Editing a nanobody against a bacterial P-II protein

The target was a bacterial protein of the nitrogen regulatory P-II family, and the binder was a nanobody.

Target sequence: MESHRRKLLTIVTEAVLESTLVRDIEQHHAHGYTITDARGKGSRGVRGAGWEANSNIRIEVVCDAVIAEGLAAHLREHYYEDYAMILFLSDVEVLRPAKF

Starting nanobody: QVQLQESGGGLVQPGGSLRLSCAASGLKISLAVMSWYRQAPGKERELVATTFPVLQSEQYADSVKGRFTISRDNAKNTVSLQMNSLKPEDTAVYYCNLIRFPDGKIYDYWGQGTQVTVSS

Computed backbone of the complex, before any changes:
């Protein structure tokens, strides 16, 4: 099953979660991630303060589908109800498949 | 203890069909990544098809795309592989595989395999 096809998991969420999410990504054996600062408005968790989050981050993880599945399941289980978090998946074609 | 038991293999003519089944015990498959692999004599084991519960999607090897369909039945705790338009190249032992990721830990389980032979 040789493939240049991978998943791109995109996480848009509260900046306070950065170190925690990096740990989660590494524990799920992703090869790498990219983090950018973001501004926006999204849904918040029930337990959080109001939507006054001063900064957000966008984390992008290119990985195979098995890793994306495990990571997405983990993020839904642990963060979706308590934090502002948007997850979405895209199909991508990578030019250097050995790096992902 | 987790156990996977494959069934449904056999001898079939080219162009024929078979349906493999994998019954899981000791673990619910509803949150598990379920796959079929195959290994022909003298070859390495290769991935055939995978079904992803969270992604709600399936992936197939290029050599079987359009001919094979993986499906799961969470109520019966089984995963199946419908194999149509079988070719001699599909002759192999087919293995059921289960992967889970509780808290980032990987648990990987295999069945004993079922023989599929495509021959005229």
């Amino acid at each position: 099953m040789e493939s240049h096809r991978r998943k791109l998991l995109t996480i848009v969420t509260e900046a306070v979660l950065e170190s925690t999410l990096v740990r989660d990504i590494e524990q799920h054996h992703a090869h790498g991630y990219t983090i950018t600062d973001a501004r926006g408005k999204g849904s918040r968790g029930v337990r959080g303060a109001g939507w006054e989050a001063n900064s957000n981050i966008r984390i992008e993880v290119v990985c195979d589908a098995v890793i994306a599945e495990g990571l997405a399941a983990h993020l839904r289980e642990h963060y979706y109800e308590d934090y502002a978090m948007i997850l979405f998946l895209s199909d991508v074609e990578v030019l250097r498949p050995a790096k992902f | 203890q987790v156990q996977l038991q494959e069934s449904g293999g056999g001898l079939v003519q080219p162009g024929g069909s078979l349906r493999l089944s994998c019954a899981a015990s000791g673990l619910k498959i509803s949150l598990a990544v379920m796959s079929w692999y195959r290994q022909a004599p003298g070859k390495e084991r290769e991935l055939v098809a995978t079904t992803f519960p969270v992604l709600q999607s399936e992936q197939y090897a290029d050599s079987v795309k359009g001919r094979f369909t993986i499906s799961r039945d969470n109520a019966k705790n089984t995963v199946s592989l419908q194999m149509n338009s079988l070719k001699p190249e599909d002759t192999a032992v087919y293995y059921c595989n289960l992967i889970r990721f509780p808290d980032g830990k990987i648990y990987d389980y295999w069945g004993q395999g079922t023989q599929v032979t495509v021959s005229s």

The site lay mostly on the target's helices, around R23 to H28 and A65 to R76, with K7, L89 and D91 on strands. Numbering runs sequentially along each chain rather than by an antibody scheme. All structures and binding outcomes here were predictions, with no measurements behind them. Every edit was to the nanobody, and each step began from the running best, at first the starting design, which had no reliably modelled pose.

The first step made P53→D and Q56→K in CDR2, where no contacts could yet be assigned. Predicted affinity stood about level with that of the running best, so neither edit was kept. D53 formed a backbone hydrogen bond with the target's E69, while K56 found no lasting partner.

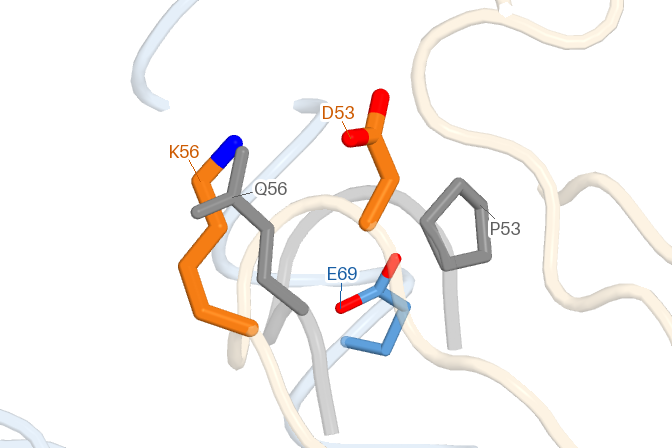
P53→D and Q56→K with target E69, the old side chains in gray, the new in orange and the target in blue. Each close-up shows one of several predicted models, with close polar atoms joined by dashes; the text follows the consensus of the predictions, so the two can differ.

Next came F52→T, P53→N and V54→R in CDR2, with I106→H in CDR3, all at positions without known contacts. Swapped into the running best, they impaired predicted binding. The pose remained uncertain, so contacts could not explain the decline, though every edit replaced a nonpolar side chain with a polar one.

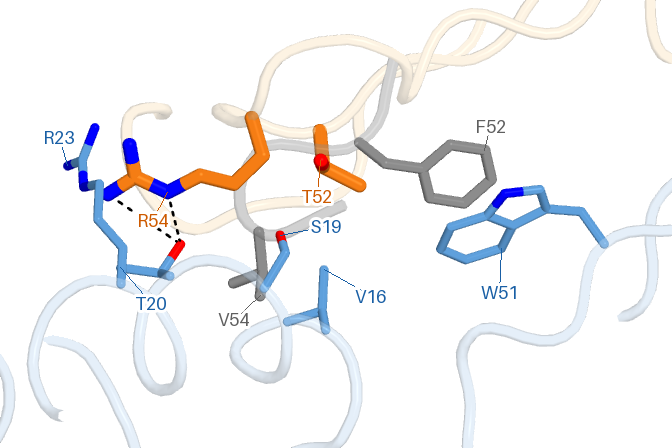
V54→R and F52→T near target V16, S19, T20, R23 and W51, with the old binder laid onto the new pose.

The following step combined F52→S, V54→A, G104→W and I106→V, again with no contacts to go on. Binding was expected to decrease relative to the running best. No dependable pose emerged. Shrinking two hydrophobic CDR2 residues may have removed useful surface, but that was only a guess.

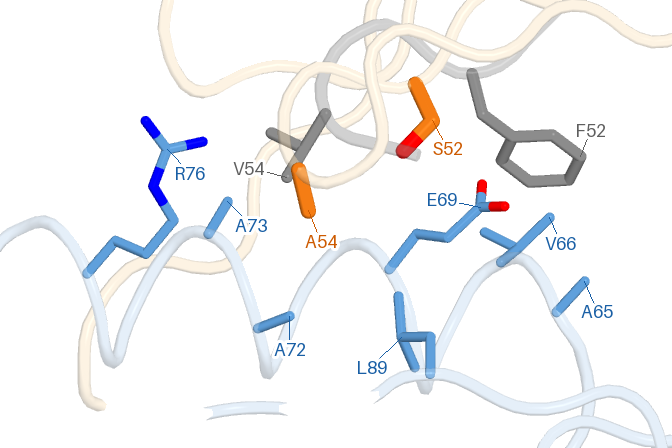
V54→A and F52→S with target A65, V66, E69, A72, A73, R76 and L89.

D103→I and G104→I then put two branched hydrophobic residues into CDR3, which still had no defined partners. The predicted outcome was a decline. The added nonpolar surface did not settle the nanobody on the target, and no structural reason could be read off.

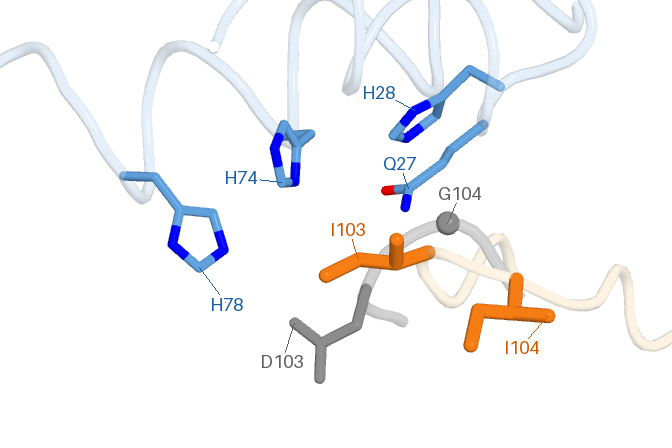
D103→I and G104→I with target Q27, H28, H74 and H78.

Another step introduced charges, S57→E in CDR2 and I106→R in CDR3, where neither old residue had an assignable contact. Predicted affinity stood above that of the running best, and both edits were carried forward. There was now a usable pose, with E57 forming a salt bridge to the target's K7 despite lying near the like-charged E69. R106 only grazed the target's Q27, H29 and V66, so the salt bridge seemed the likelier contributor.

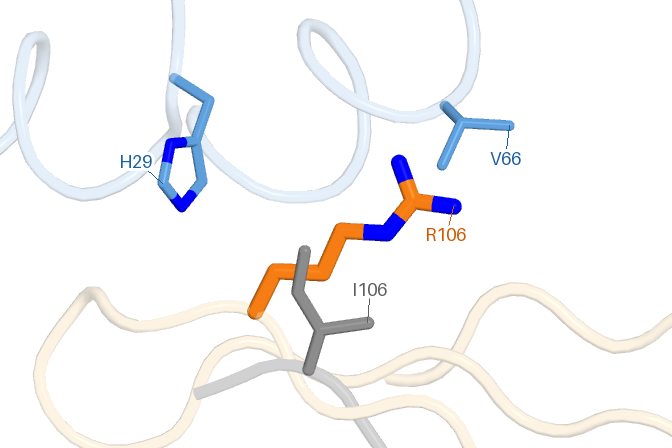
I106→R with target H29 and V66.

V33→Y and V54→Y enlarged two valines. V33, in CDR1, had rested on the target's V66, while V54 had lain against its E69, A72 and A73 and made a backbone hydrogen bond with E69. The pair severely impaired predicted binding, and the pose became unreliable. Small side chains such as those alanines let a binder come close, probably leaving little room for a tyrosine ring, although either edit could have been responsible.

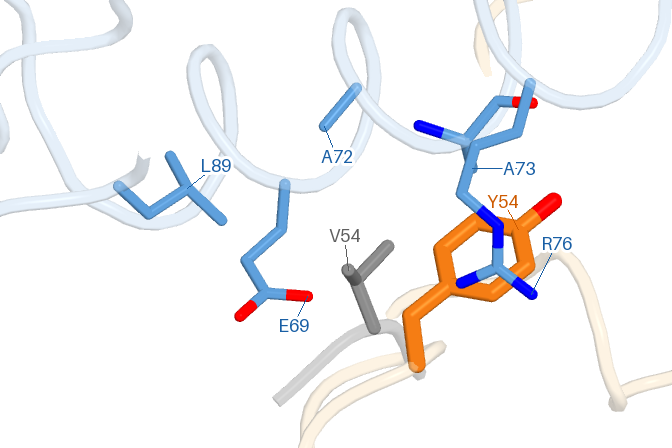
V54→Y with target E69, A72, A73, R76 and L89, the variant laid onto the earlier design's pose.

Then came K28→S, L31→G, L55→I and G104→Y. In CDR1, K28 had no regular partner and L31 brushed the target's A73 and E77. L55 touched target L89 and made a backbone hydrogen bond with E69, while G104 hydrogen-bonded through its backbone to target H28. Binding was expected to increase, and this became the running best.

The pose shifted. Y104 hydrogen-bonded to the target's D24 and H74 and lay against Q27, H28 and H74. I55 kept the old leucine's contacts and added packing on A65 and E69, whereas S28 and G31 made no lasting contact. The nanobody's F101 moved from H28 to V66, V33 moved from V66 to E69, and I99 left V66. Tyrosine plausibly suited its polar patch by offering both a ring and a hydroxyl, but the gain belonged to the whole set.

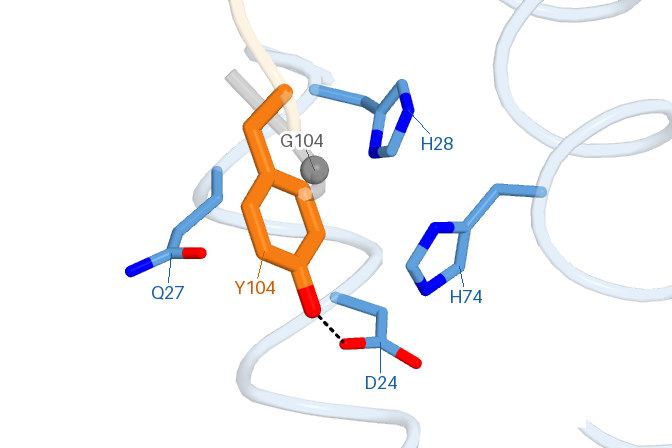
G104→Y with target D24, Q27, H28 and H74.

P53→N and F101→L replaced a proline that leaned on the target's E69 and a phenylalanine that covered its V66 and G70. The predicted result was a decline. N53 made a backbone hydrogen bond with E69, and L101 reached the same partners as before. The contacts did not clearly explain the loss, though leucine may have covered the flat surface over a glycine less well than a ring.

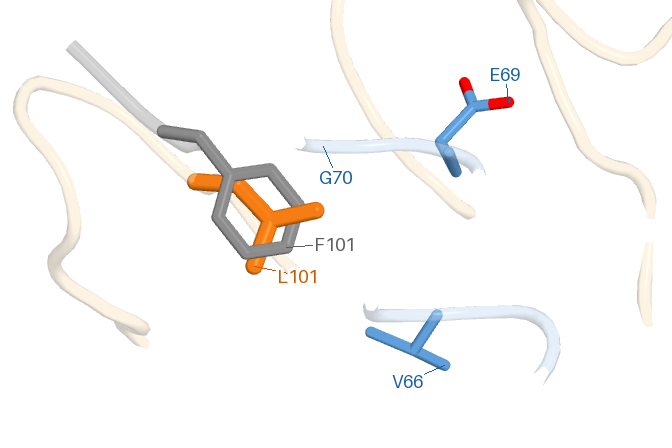
F101→L with target V66, E69 and G70.

F52→L, F101→Y and Y104→N altered three aromatics. On the target, F52 had covered A65, V66 and E69, F101 had covered V66 and G70, and Y104 had occupied the patch of D24, Q27, H28 and H74. Predicted affinity fell below that of the running best. L52 kept its partners, Y101 traded V66 for H28, and N104 hydrogen-bonded to Q27 and H28 instead of D24 and H74. V54 also lost its contact with target R76. Smaller side chains at 52 and 104 may have buried less surface.

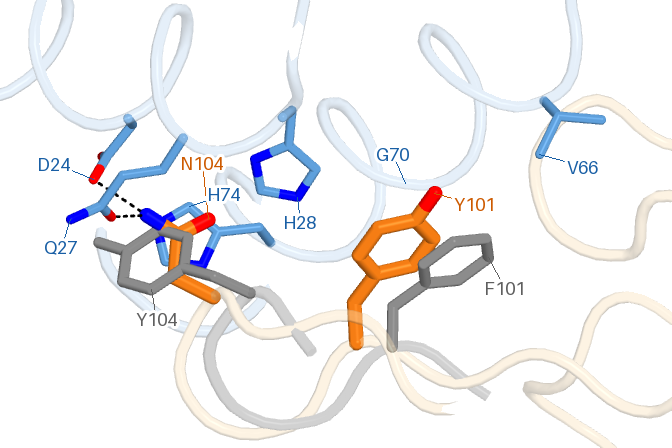
Y104→N and F101→Y with target D24, Q27, H28, V66, G70 and H74.

The next step made V33→H, V54→Y, I55→V and E57→W. V33, V54 and I55 had all touched the target's E69, with V54 also reaching A72, A73 and R76 and I55 reaching A65 and L89. E57 had paired with K7. The edits greatly impaired predicted binding and left no trustworthy pose. Crowding at 33 and 54 was again plausible, now compounded by removal of the acid facing K7.

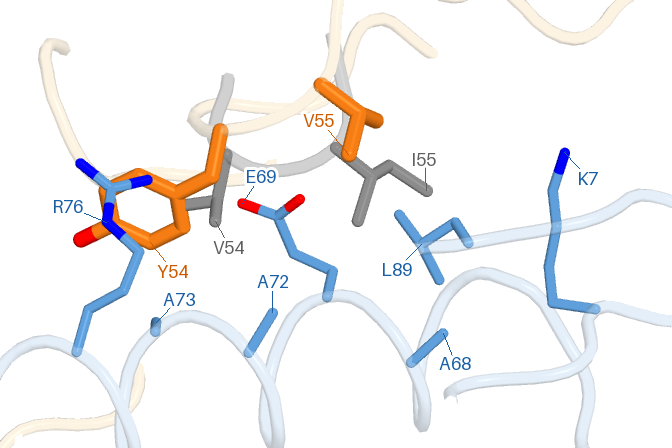
I55→V and V54→Y with target K7, A68, E69, A72, A73, R76 and L89, the variant laid onto the earlier design's pose.

V54→S, I55→M, E57→S and F101→L changed the two CDR2 residues lying between the target's E69, A72 and L89, the partner of its K7, and the ring over its V66 and G70. Binding was expected to drop sharply, and the nanobody could no longer be placed with confidence. The serines gave up a nonpolar contact and a charge pair, so bulk was apparently not the only way to upset this loop.

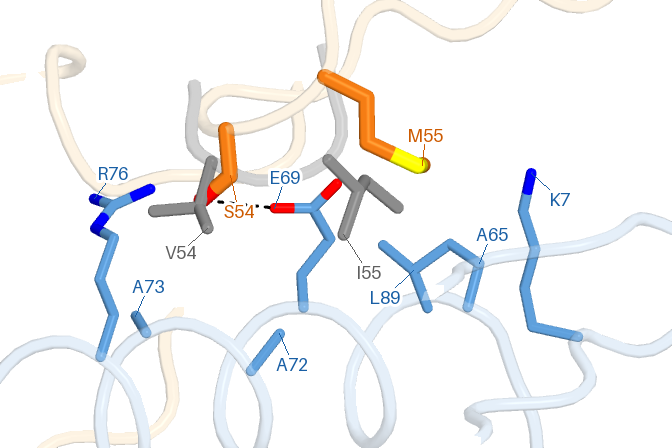
V54→S and I55→M with target K7, A65, E69, A72, A73, R76 and L89.

F52→W and Y104→W enlarged the rings that sat on the target's A65, V66 and E69 and on its D24, Q27, H28 and H74. The predicted outcome was a large decline, with no credible pose. Indole may have been too broad for either spot, and at 104 it also removed the hydroxyl.

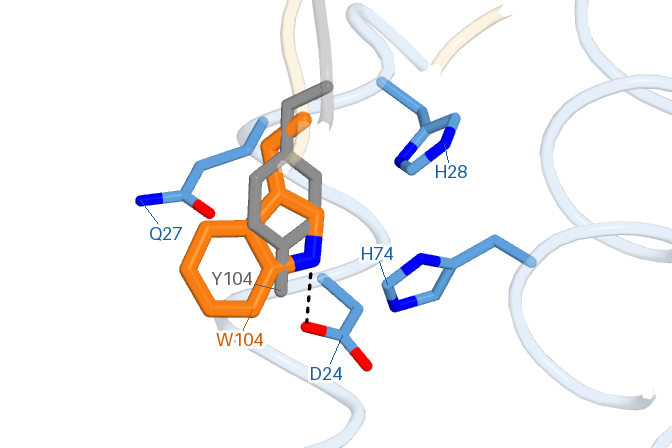
Y104→W with target D24, Q27, H28 and H74.

Next were P53→E, I55→L, E57→S and R106→I. P53 had touched the target's E69, I55 its A65, E69 and L89, and E57 its K7, while R106 skimmed V66. Predicted affinity stood far below that of the running best. E53 made a backbone hydrogen bond with E69, L55 reproduced the isoleucine's contacts, and I106 settled on target H29. S57, however, hardly reached K7, and V54 lost R76. The missing salt bridge was the most evident suspect.

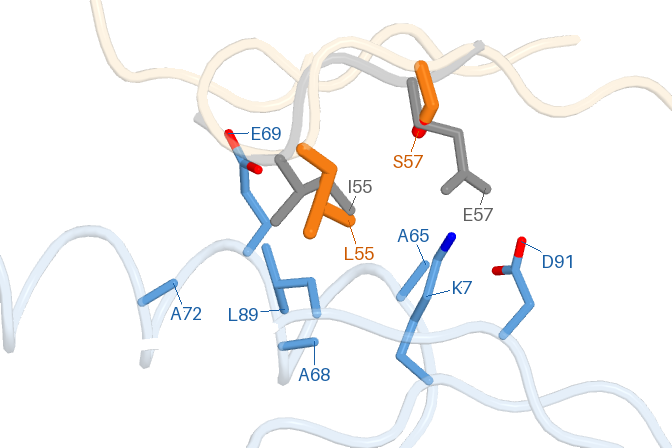
I55→L and E57→S with target K7, A65, A68, E69, A72, L89 and D91.

In the step with A32→S, P53→D and R100→K, only the proline had a steady contact, against the target's E69. The edits boosted predicted binding and were carried forward. D53 made a backbone hydrogen bond with E69, although this put two acids close together. S32 brushed E69, and K100 had no steady partner. Elsewhere V33 and I99 regained target V66 and F101 regained H28, while I55 stopped packing on E69.

Unlike proline, aspartate has a backbone NH to donate. But asparagine and glutamate had made such a bond in poorer variants, and P53→D had brought no evident gain in the first step, so better seating of the loops together seemed a likelier explanation than that bond alone.

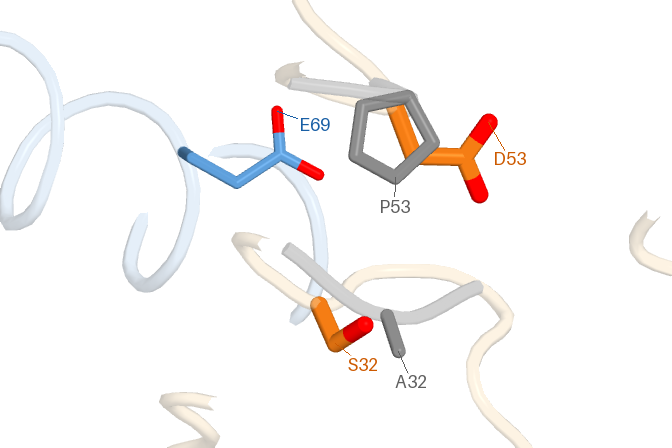
P53→D and A32→S with target E69.

S30→K, D53→S, V54→I and Y104→N followed. S30 had grazed the target's R76, D53 and V54 had bonded to E69, V54 had also packed on E69, A72, A73 and R76, and Y104 had engaged D24, Q27 and H74. Binding was expected to decrease. The backbone bonds survived and N104 hydrogen-bonded to D24, Q27 and H28, but K30 found no partner and I54 missed R76. I55 traded L89 for K7, and V33 left V66. The extra hydrogen bonds apparently did not make up for the lost ring and altered packing.

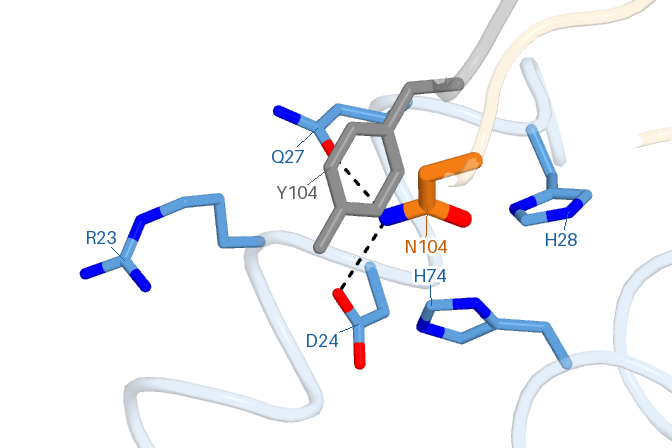
Y104→N with target R23, D24, Q27, H28 and H74.

P102→I and D103→G changed two CDR3 residues that had no lasting contact with the target. The predicted outcome was an improvement, and the variant became the running best. I102 still had no steady partner and G103 only brushed target H28, while I55 lost A65 and I99 lost V66. These contacts did not explain the gain. The loop may have relaxed between F101 and Y104, or benefited from shedding a negative charge.

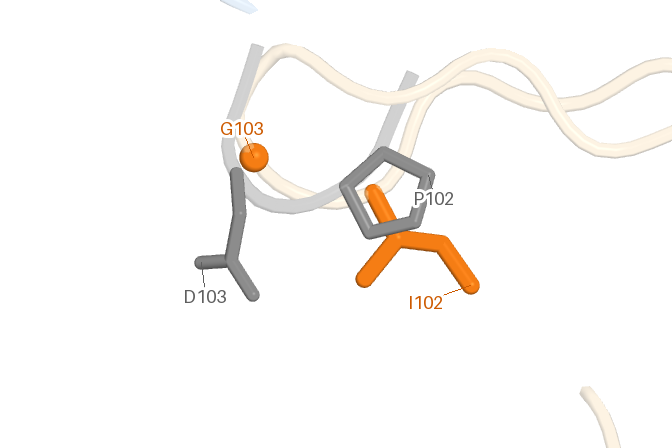
D103→G and P102→I, with no target residue close enough to be drawn.

E57→S, I102→P and Y104→G replaced the acid paired with the target's K7, a residue without contacts, and the tyrosine on its D24, Q27, H28 and H74. Predicted affinity stood below that of the running best. S57 scarcely touched K7, G104 merely grazed Q27 and H28, and P102 had no partner. I99 regained V66, which presumably could not offset the loss of two anchors.

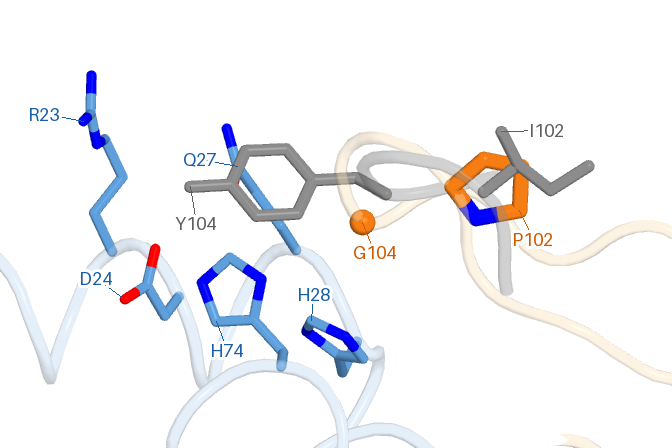
Y104→G and I102→P with target R23, D24, Q27, H28 and H74.

Then came S32→A, F101→Y and Y104→D. S32 had brushed the target's E69, F101 had covered H28, V66 and G70, and Y104 had hydrogen-bonded to D24 while packing on its neighbors. The edits strongly impaired predicted binding. A32 still brushed E69, and Y101 kept its partners and added I67, but D104 retained only Q27. A short acid near the target's D24 was the likeliest problem, since it gave up ring packing and invited repulsion.

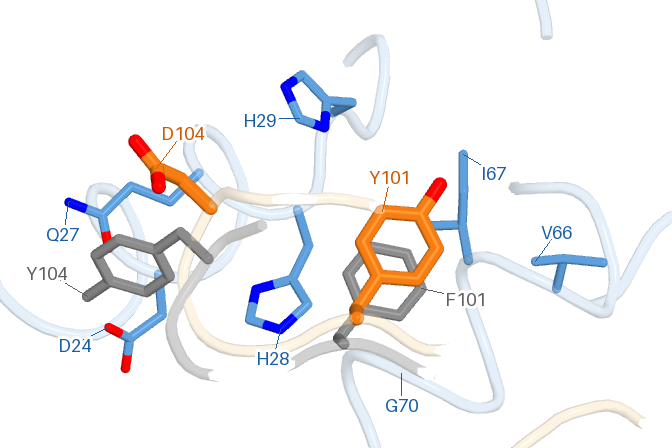
F101→Y and Y104→D with target D24, Q27, H28, H29, V66, I67 and G70.

F52→G, D53→S and Y104→F removed the ring on the target's A65, V66 and E69, the acid beside E69, and the hydroxyl of the tyrosine bonded to D24. Binding was expected to fall steeply, and no reliable pose remained. Glycine probably left a gap at 52, though the cost of that could not be separated from the other edits.

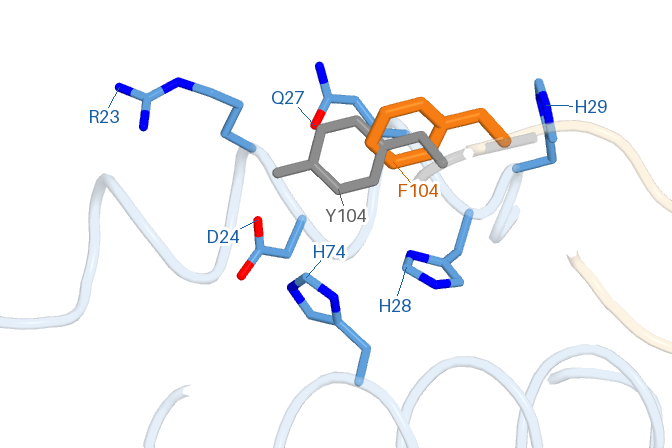
Y104→F with target R23, D24, Q27, H28, H29 and H74.

The overall best was the design reached with P102→I and D103→G. It also carried K28→S, L31→G, A32→S, P53→D, L55→I, S57→E, R100→K, G104→Y and I106→R. It had a confidently modelled interface and was predicted to bind far better than the start.

Final nanobody: QVQLQESGGGLVQPGGSLRLSCAASGLSISGSVMSWYRQAPGKERELVATTFDVIQEEQYADSVKGRFTISRDNAKNTVSLQMNSLKPEDTAVYYCNLIKFIGYKRYDYWGQGTQVTVSS

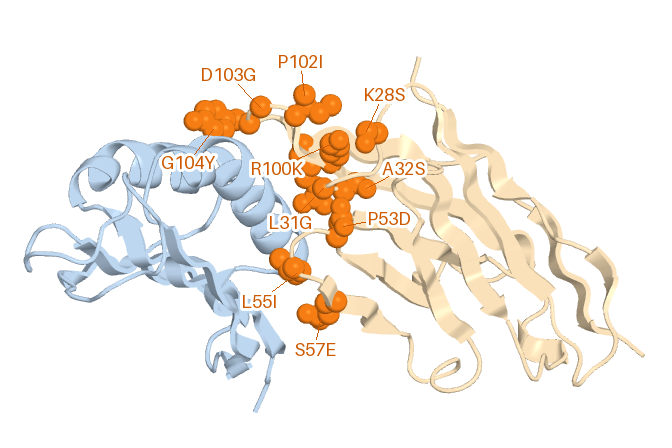
The whole final complex, with the target in pale blue, the binder in pale orange and side chains that differ from the start as orange spheres.

Because edits always came in groups, the preferences at single positions remained inferences. The predictions favored a CDR2 fitted closely around the target's E69, with backbone hydrogen bonds from binder positions 53, 54 and 55. They favored phenylalanine at 52 over the target's A65 and V66, aspartate at 53 in the company it had here, a compact valine at 54 against A72, A73 and R76, and a branched hydrophobic residue at 55 on L89. Glutamate at 57 paired with the target's K7 and was favored despite the nearby D91.

Outside CDR2, they favored a small valine at 33 on the target's V66 and E69, phenylalanine at 101 across H28, V66 and G70, and tyrosine at 104, packing on Q27, H28 and H74 while hydrogen-bonding to D24. The loop between those two rings did better with isoleucine and glycine than with proline and aspartate. The changes to avoid, as modelled, were bulky rings at 33 and 54, larger or smaller residues at 52, loss of the acid at 57, and replacement of either CDR3 ring, particularly with a short acid at 104.